Q: The target is a phage ABA sandwich domain-containing protein from an unclassified Novosphingobium: MSDTRQALEEAFKAIYPEPSREWETWDGARIAEQREEDKASFMRWNDWRICKEARFRRFLDAEAWTDAAMCLVPESHRIVTLTEHVDRGGWYVKLAVHSPHKALPAVEAPTLALALAQACLKARENGDG

The starting antibody Fv, numbered sequentially along each chain, is: VH: QVQLLESGAVLARPGTSVKISCKASGFDIRLKTMHWVKQRPGQGLEWIGGNLALDGYTMYDPKFQGRVTITADTSTSTVFMELSSLRSEDTAVYYCARELNYHLAYWGQGTLVTVSS VL: DIQMTQSPSSLSASVGDRVTITCKASQDIYGNLSWYQQKPEKAPKSLIYYADTLVDGVPSRFSGSGSGTDYTLTISSLQPEDFATYYCLQNDDSPPTFGGGTKVEIK

In silico complex, binder last:
Amino acid sequence: MSDTRQALEEAFKAIYPEPSREWETWDGARIAEQREEDKASFMRWNDWRICKEARFRRFLDAEAWTDAAMCLVPESHRIVTLTEHVDRGGWYVKLAVHSPHKALPAVEAPTLALALAQACLKARENGDG
Amino acid sequence: QVQLLESGAVLARPGTSVKISCKASGFDIRLKTMHWVKQRPGQGLEWIGGNLALDGYTMYDPKFQGRVTITADTSTSTVFMELSSLRSEDTAVYYCARELNYHLAYWGQGTLVTVSS
Amino acid sequence: DIQMTQSPSSLSASVGDRVTITCKASQDIYGNLSWYQQKPEKAPKSLIYYADTLVDGVPSRFSGSGSGTDYTLTISSLQPEDFATYYCLQNDDSPPTFGGGTKVEIK
């Protein structure tokens, strides 16, 4: 459904935002050694992000909504609960943070993909403080 | 910079409806969970419902299911709560709040709704 | 729904006293509990989340503890500005539910 695709795209952009592009104004000849290490670290992260986006979009194009939503799960987190409510419909998802293990509040949504996306969005928000 | 500004106090008659607003600034309301909380005079806090991020899915406390409608207008960055079939026990202050780190970190100033018979 | 039993409902204390407020959940909430302070005519203010994590800017005399079903808010040395009503909120499962509140009054 186009609404599901749009929601997943919005979640991806919020969780893995494009960089501010401040590095695009870098002059390689003027970069200090300290800033060179920061630039290298950022470019490695951005390459990883670009590859993650490519996989995410392949799932979106295939309408594999749950697989696309799984791409949103941060590496610092894991899924500890996936439950469908048979009687009333909808899905519950719980994530947990790695070391130390900490179970996070459940998130409910009409579909599993949306429940995952919402849980991941909340997990990313908490990391921002 | 995050700010939640609620609409002004309302005086309403029993059996009517009220719609109150919560204008958000400093963040994108499509990406954050917004909550509504009720407090009757001299009483405790009571969760009413929430507008989940992304697709605008709303969750309601069963006690309010059927009388409360929570909506959002992303173009004006405003969340609304409409309460129908008003009764005297609906006289309360209604707060909007934004979730951060799984707690209600930002609160509106509250909207007093008075239902007079 | 998860029931939150907050106690006491009110207490009287003097400046400098150590104050302890408890919330008990009807089931394990895995530390998914926050504490709020509310003064008359004001919106609540968040103090603590994840049971024991202090919100930035909240004085260190406030602390939270607990696990499973039992959670505690402690004010180590009560100050004049701490006379208020305090609420816990669980959000481990939907719907989120508040405790009944604890009014801390001047003795």

Where do they meet?

A: The heavy chain covers target helices bearing E10, A14, Q118, L121, K122, E125 and N126. The light chain meets target strand residue K94 and the K102 to A106 loop. All structures and binding effects here are computational predictions, with no experimental measurements.

Q: Heavy-chain E99 forms a salt bridge with target K122; heavy-chain Y102 lies against target L104, P105, K122 and N126. What does E99D+Y102W do to complex formation?

A: It is predicted to be strongly disfavoured, with no reliable pose. Aspartate may be too short or tryptophan too bulky; this mutant cannot separate them.

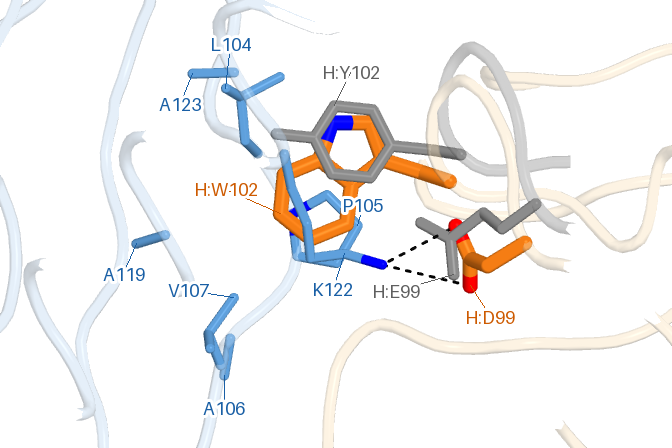
Heavy-chain E99D+Y102W near target L104, P105 and K122, with old side chains gray, new ones orange and target residues blue. Only one of the repeated predictions is pictured each time, with dashes for its possible hydrogen bonds; the discussion ignores those that don't recur across predictions.

Q: Light-chain P96 makes no lasting target contact. Is predicted binding diminished by P96N?

A: No, it is enhanced, and this mutant becomes the parent. N96 also stays off the target, but heavy-chain T33 gains a hydrogen bond to target K122 as nearby contacts shift. The effect is probably indirect.

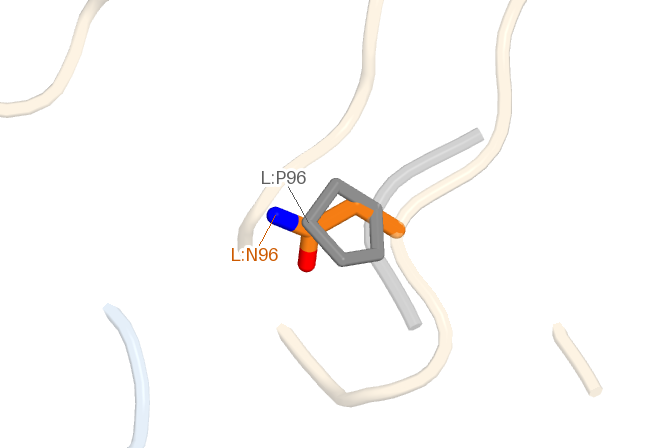
Light-chain P96N, with no target residue close enough to draw.

Q: Heavy-chain L31 touches target A14 and L121, and heavy-chain L100 touches target E125 and G127. Does L31G+L100I bind more tightly than the parent in the model?

A: No, far less tightly, and no dependable pose emerges. Glycine removes a hydrophobic side chain and isoleucine branches near the backbone; either could matter.

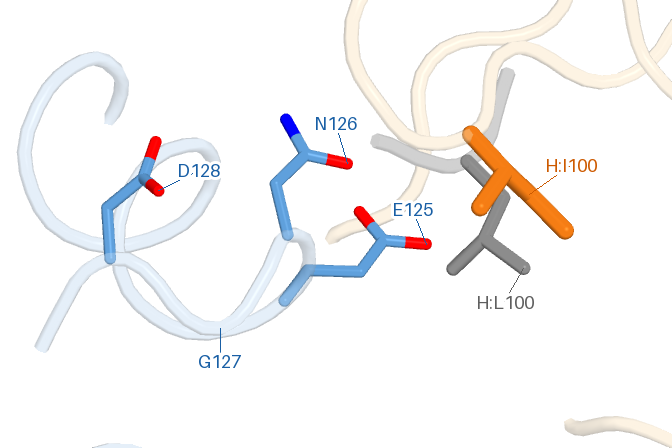
Heavy-chain L100I near target E125, N126 and G127.

Q: Is heavy-chain L31Y, replacing that same leucine against target A14 and L121, a gain or a loss?

A: A large predicted loss. The model cannot place the complex with confidence, so contacts offer no explanation.

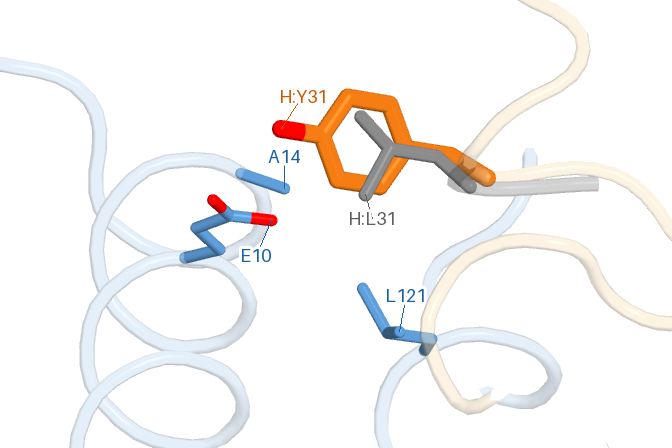
Heavy-chain L31Y near target E10, A14 and L121.

Q: Heavy-chain Y57 rests on target E108, A109 and P110. Does Y57V make a better or worse binder?

A: A worse one, by prediction. Valine keeps target A109 and P110 but loses E108, and the heavy-chain T33 hydrogen bond disappears. In this parent, the smaller residue may leave the patch underfilled.

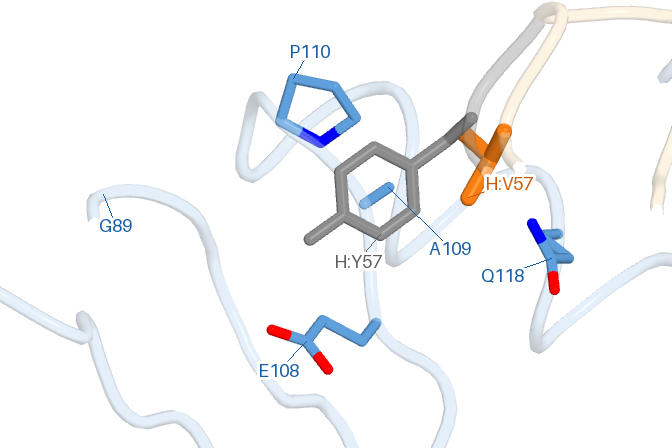
Heavy-chain Y57V near target E108, A109 and P110.

Q: Heavy-chain L100 touches target E125 and G127, light-chain Y30 touches target A103, and light-chain D93 sits near like-charged target E108. With heavy-chain L100M plus light-chain Y30D+D93G, would binding stay the same?

A: No, it is predicted to decrease. Light-chain D30 gains a salt bridge to target K94, but heavy-chain M100 retains only target G127, and light-chain D92 loses its backbone bond to target A106. The lost contacts may outweigh the improved charge pairing.

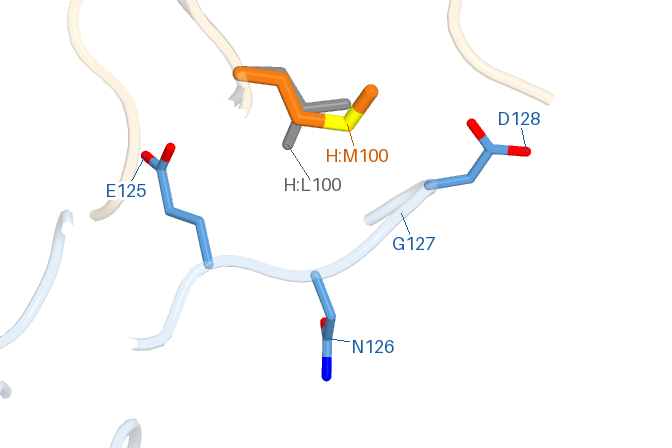
Heavy-chain L100M near target E125, N126 and G127.

Q: In this parent, heavy-chain Y102 presses on target L104, P105 and K122 and hydrogen-bonds to the target backbone at K122 and A123. How does Y102V affect complex formation?

A: It is predicted to be strongly disfavoured, leaving no trustworthy pose. Valine probably cannot span the target's loop and helix, and it lacks the hydroxyl.

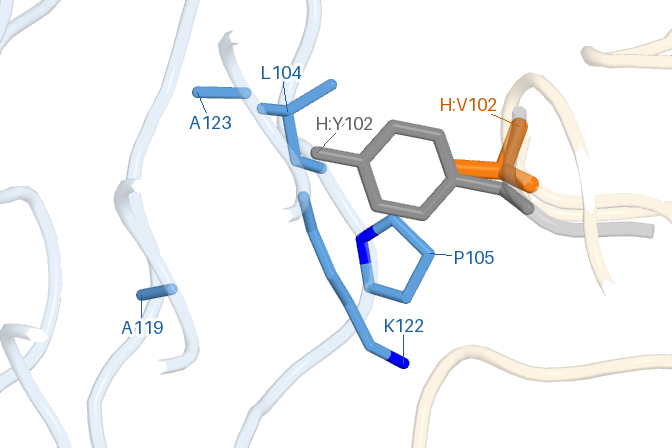
Heavy-chain Y102V near target L104, P105, K122 and A123.

Q: Light-chain D92 pairs with target K94 and bonds to the backbone of target A106. Is predicted binding diminished by light-chain D92N plus heavy-chain Y102M, at that same tyrosine?

A: Yes, diminished. Methionine preserves the packing but not tyrosine's hydrogen bonds. Light-chain N92 keeps the backbone bond while its salt bridge becomes a hydrogen bond. Either polar loss could contribute.

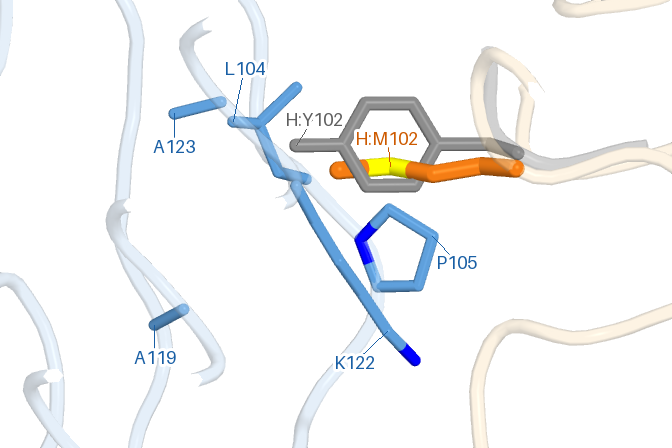
Heavy-chain Y102M near target L104, P105 and K122.

Q: Heavy-chain D55 touches target L114 and hydrogen-bonds to target Q118, heavy-chain Y106 grazes target D128, and light-chain D93 neighbours target E108. Is heavy-chain D55P+Y106K plus light-chain D93N predicted to bind more tightly?

A: No, less tightly. Proline touches target L114 and Q118 without the hydrogen bond, the lysine finds no steady partner, and the asparagine only brushes the target. Heavy-chain K32 also loses its salt bridge to target E125, a possible cost that no single mutation can be blamed for.

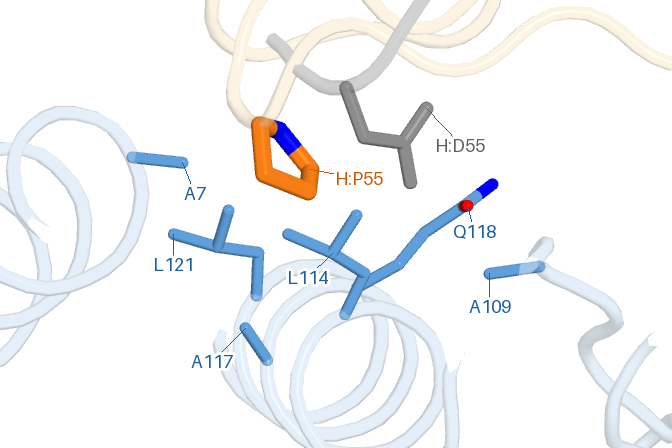
Heavy-chain D55P near target L114, Q118 and L121.

Q: Light-chain S94 has no stable contact. Is light-chain S94G plus heavy-chain Y102V, replacing the tyrosine between target loop and helix, a gain or a loss?

A: A predicted loss. Glycine stays out of contact and valine reaches only target P105, consistent with its being too short.

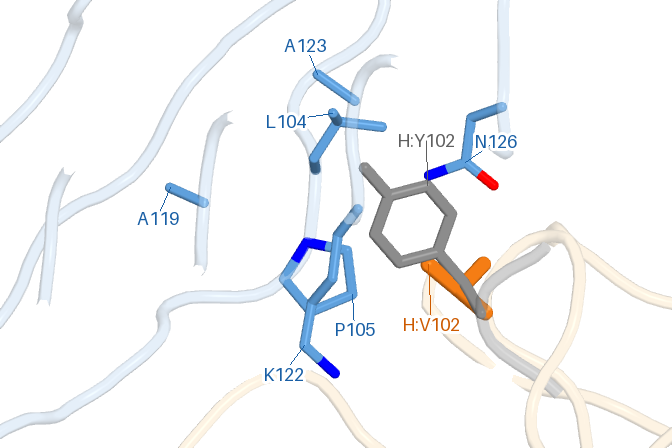
Heavy-chain Y102V near target L104, P105 and K122.

Q: Heavy-chain L31 touches target A14 and L121, heavy-chain D55 meets target L114 and Q118, and heavy-chain Y57 covers target E108 to P110. Does L31Y+D55I+Y57V make a better or worse binder?

A: A better one, by prediction, and it becomes the parent. Tyrosine touches target A14, valine touches target A109 and L114, and isoleucine nestles among target A7, A117, Q118 and L121. That largely nonpolar patch plausibly suits isoleucine better than aspartate. L31Y and Y57V each hurt alone, so context matters, but D55I is never isolated and the credit belongs to the combination.

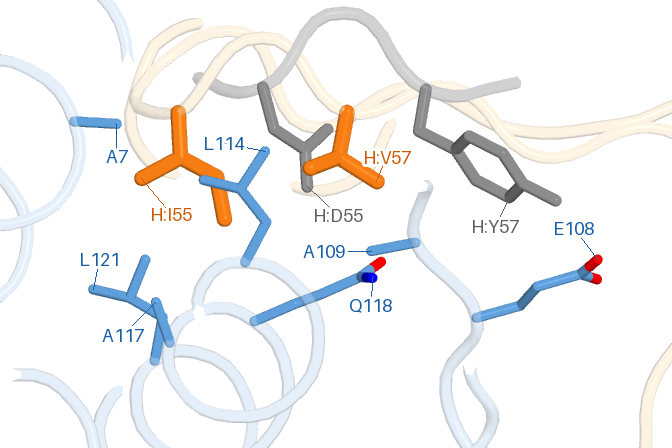
Heavy-chain D55I+Y57V near target A7, A109, L114, Q118 and L121.

Q: Heavy-chain Y31 now rests on target A14, while heavy-chain Y102 still bridges loop and helix. With Y31F+Y102V, would binding stay the same?

A: No, it is predicted to fall sharply. Phenylalanine keeps target A14, but valine again holds only target P105. Given its earlier showing alone, Y102V is the likelier cause.

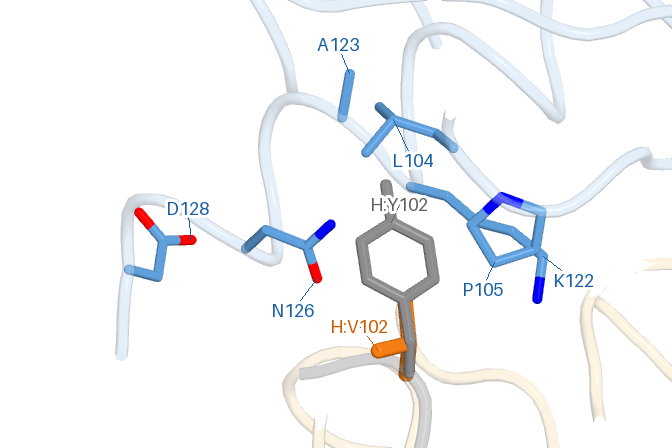
Heavy-chain Y102V near target L104, P105, K122 and N126.

Q: Heavy-chain V57 touches target A109 and L114, heavy-chain L100 skims target N126, and light-chain Y30 touches target A103. What does heavy-chain V57Y+L100I plus light-chain Y30F do to complex formation?

A: It is predicted to be strongly disfavoured. Tyrosine meets target P110 and L114, while the other new residues make only glancing contact. Heavy-chain I55 loses target A7, and heavy-chain M59 loses target Q118. The restored ring may crowd these neighbours, though the mutations cannot be disentangled.

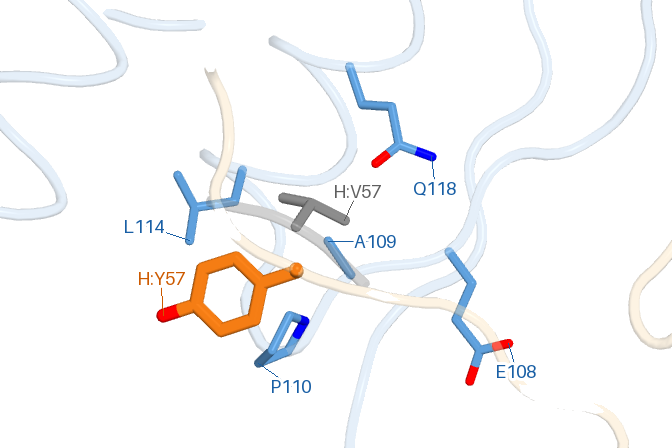
Heavy-chain V57Y near target A109, P110 and L114.

Q: Heavy-chain D28 has no steady contact, and light-chain Y30 leans on target A103. Is predicted binding diminished by heavy-chain D28S plus light-chain Y30F?

A: Yes, diminished. Serine stays out of contact and phenylalanine keeps target A103. Heavy-chain L52 and M59 slip off target Q118, but the local contacts do not explain why.

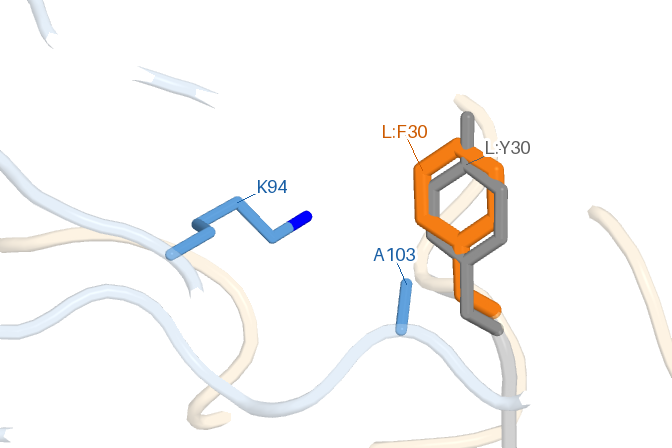
Light-chain Y30F near target K94 and A103.

Q: Heavy-chain L100 skims target N126; light-chain Y50 touches target K102 and hydrogen-bonds to the backbone of target A103. Is heavy-chain L100K plus light-chain Y50S predicted to bind more tightly?

A: Yes, more tightly, and both mutations are kept. Lysine only brushes target E125 and N126, and serine only grazes target K102. A positive charge near the target's glutamate may help, but no salt bridge appears, and the contacts leave the gain unexplained.

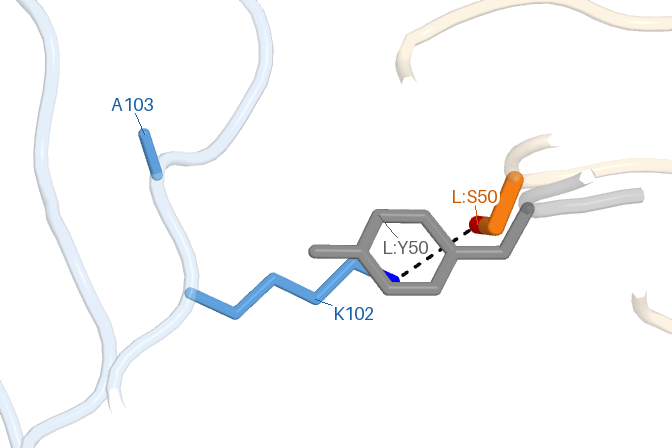
Light-chain Y50S near target K102 and A103.

Q: Which design is best overall?

A: That mutant, predicted to bind far better than the start. It carries heavy-chain L31Y+D55I+Y57V+L100K and light-chain Y50S+P96N: VH: QVQLLESGAVLARPGTSVKISCKASGFDIRYKTMHWVKQRPGQGLEWIGGNLALIGVTMYDPKFQGRVTITADTSTSTVFMELSSLRSEDTAVYYCAREKNYHLAYWGQGTLVTVSS VL: DIQMTQSPSSLSASVGDRVTITCKASQDIYGNLSWYQQKPEKAPKSLIYSADTLVDGVPSRFSGSGSGTDYTLTISSLQPEDFATYYCLQNDDSPNTFGGGTKVEIK

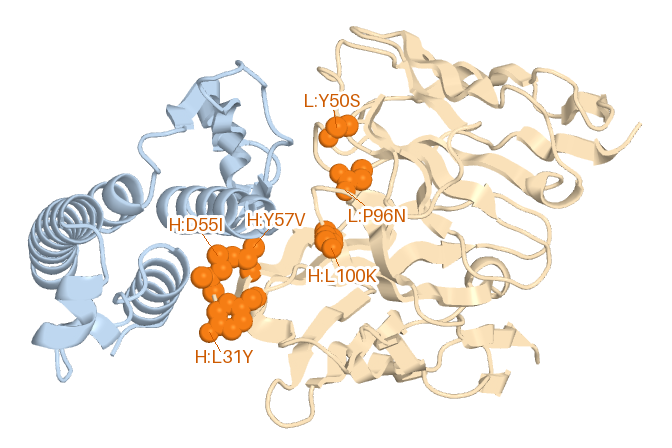
The final complex, target pale blue and binder pale orange, with side chains that differ from the start as orange spheres.

Q: What does this target want from a binder?

A: The predictions favour tyrosine at heavy-chain 102, spanning target L104, P105, K122 and N126 and offering a hydrogen bond. They favour hydrophobic heavy-chain L52, L54 and I55 around target L121, with V57 and Y31 accepted in that company. The best design keeps complementary charges: heavy-chain K32 with target E125, heavy-chain E99 with target K122, and light-chain D92 with target K94. Light-chain N96 is favoured without touching the target, and heavy-chain K100 with light-chain S50 as a pair.

The predictions argue against shrinking heavy-chain Y102 or introducing heavy-chain L31Y or Y57V alone. Mutants replacing light-chain Y30 or carrying heavy-chain L100I also fare worse, though always alongside other mutations.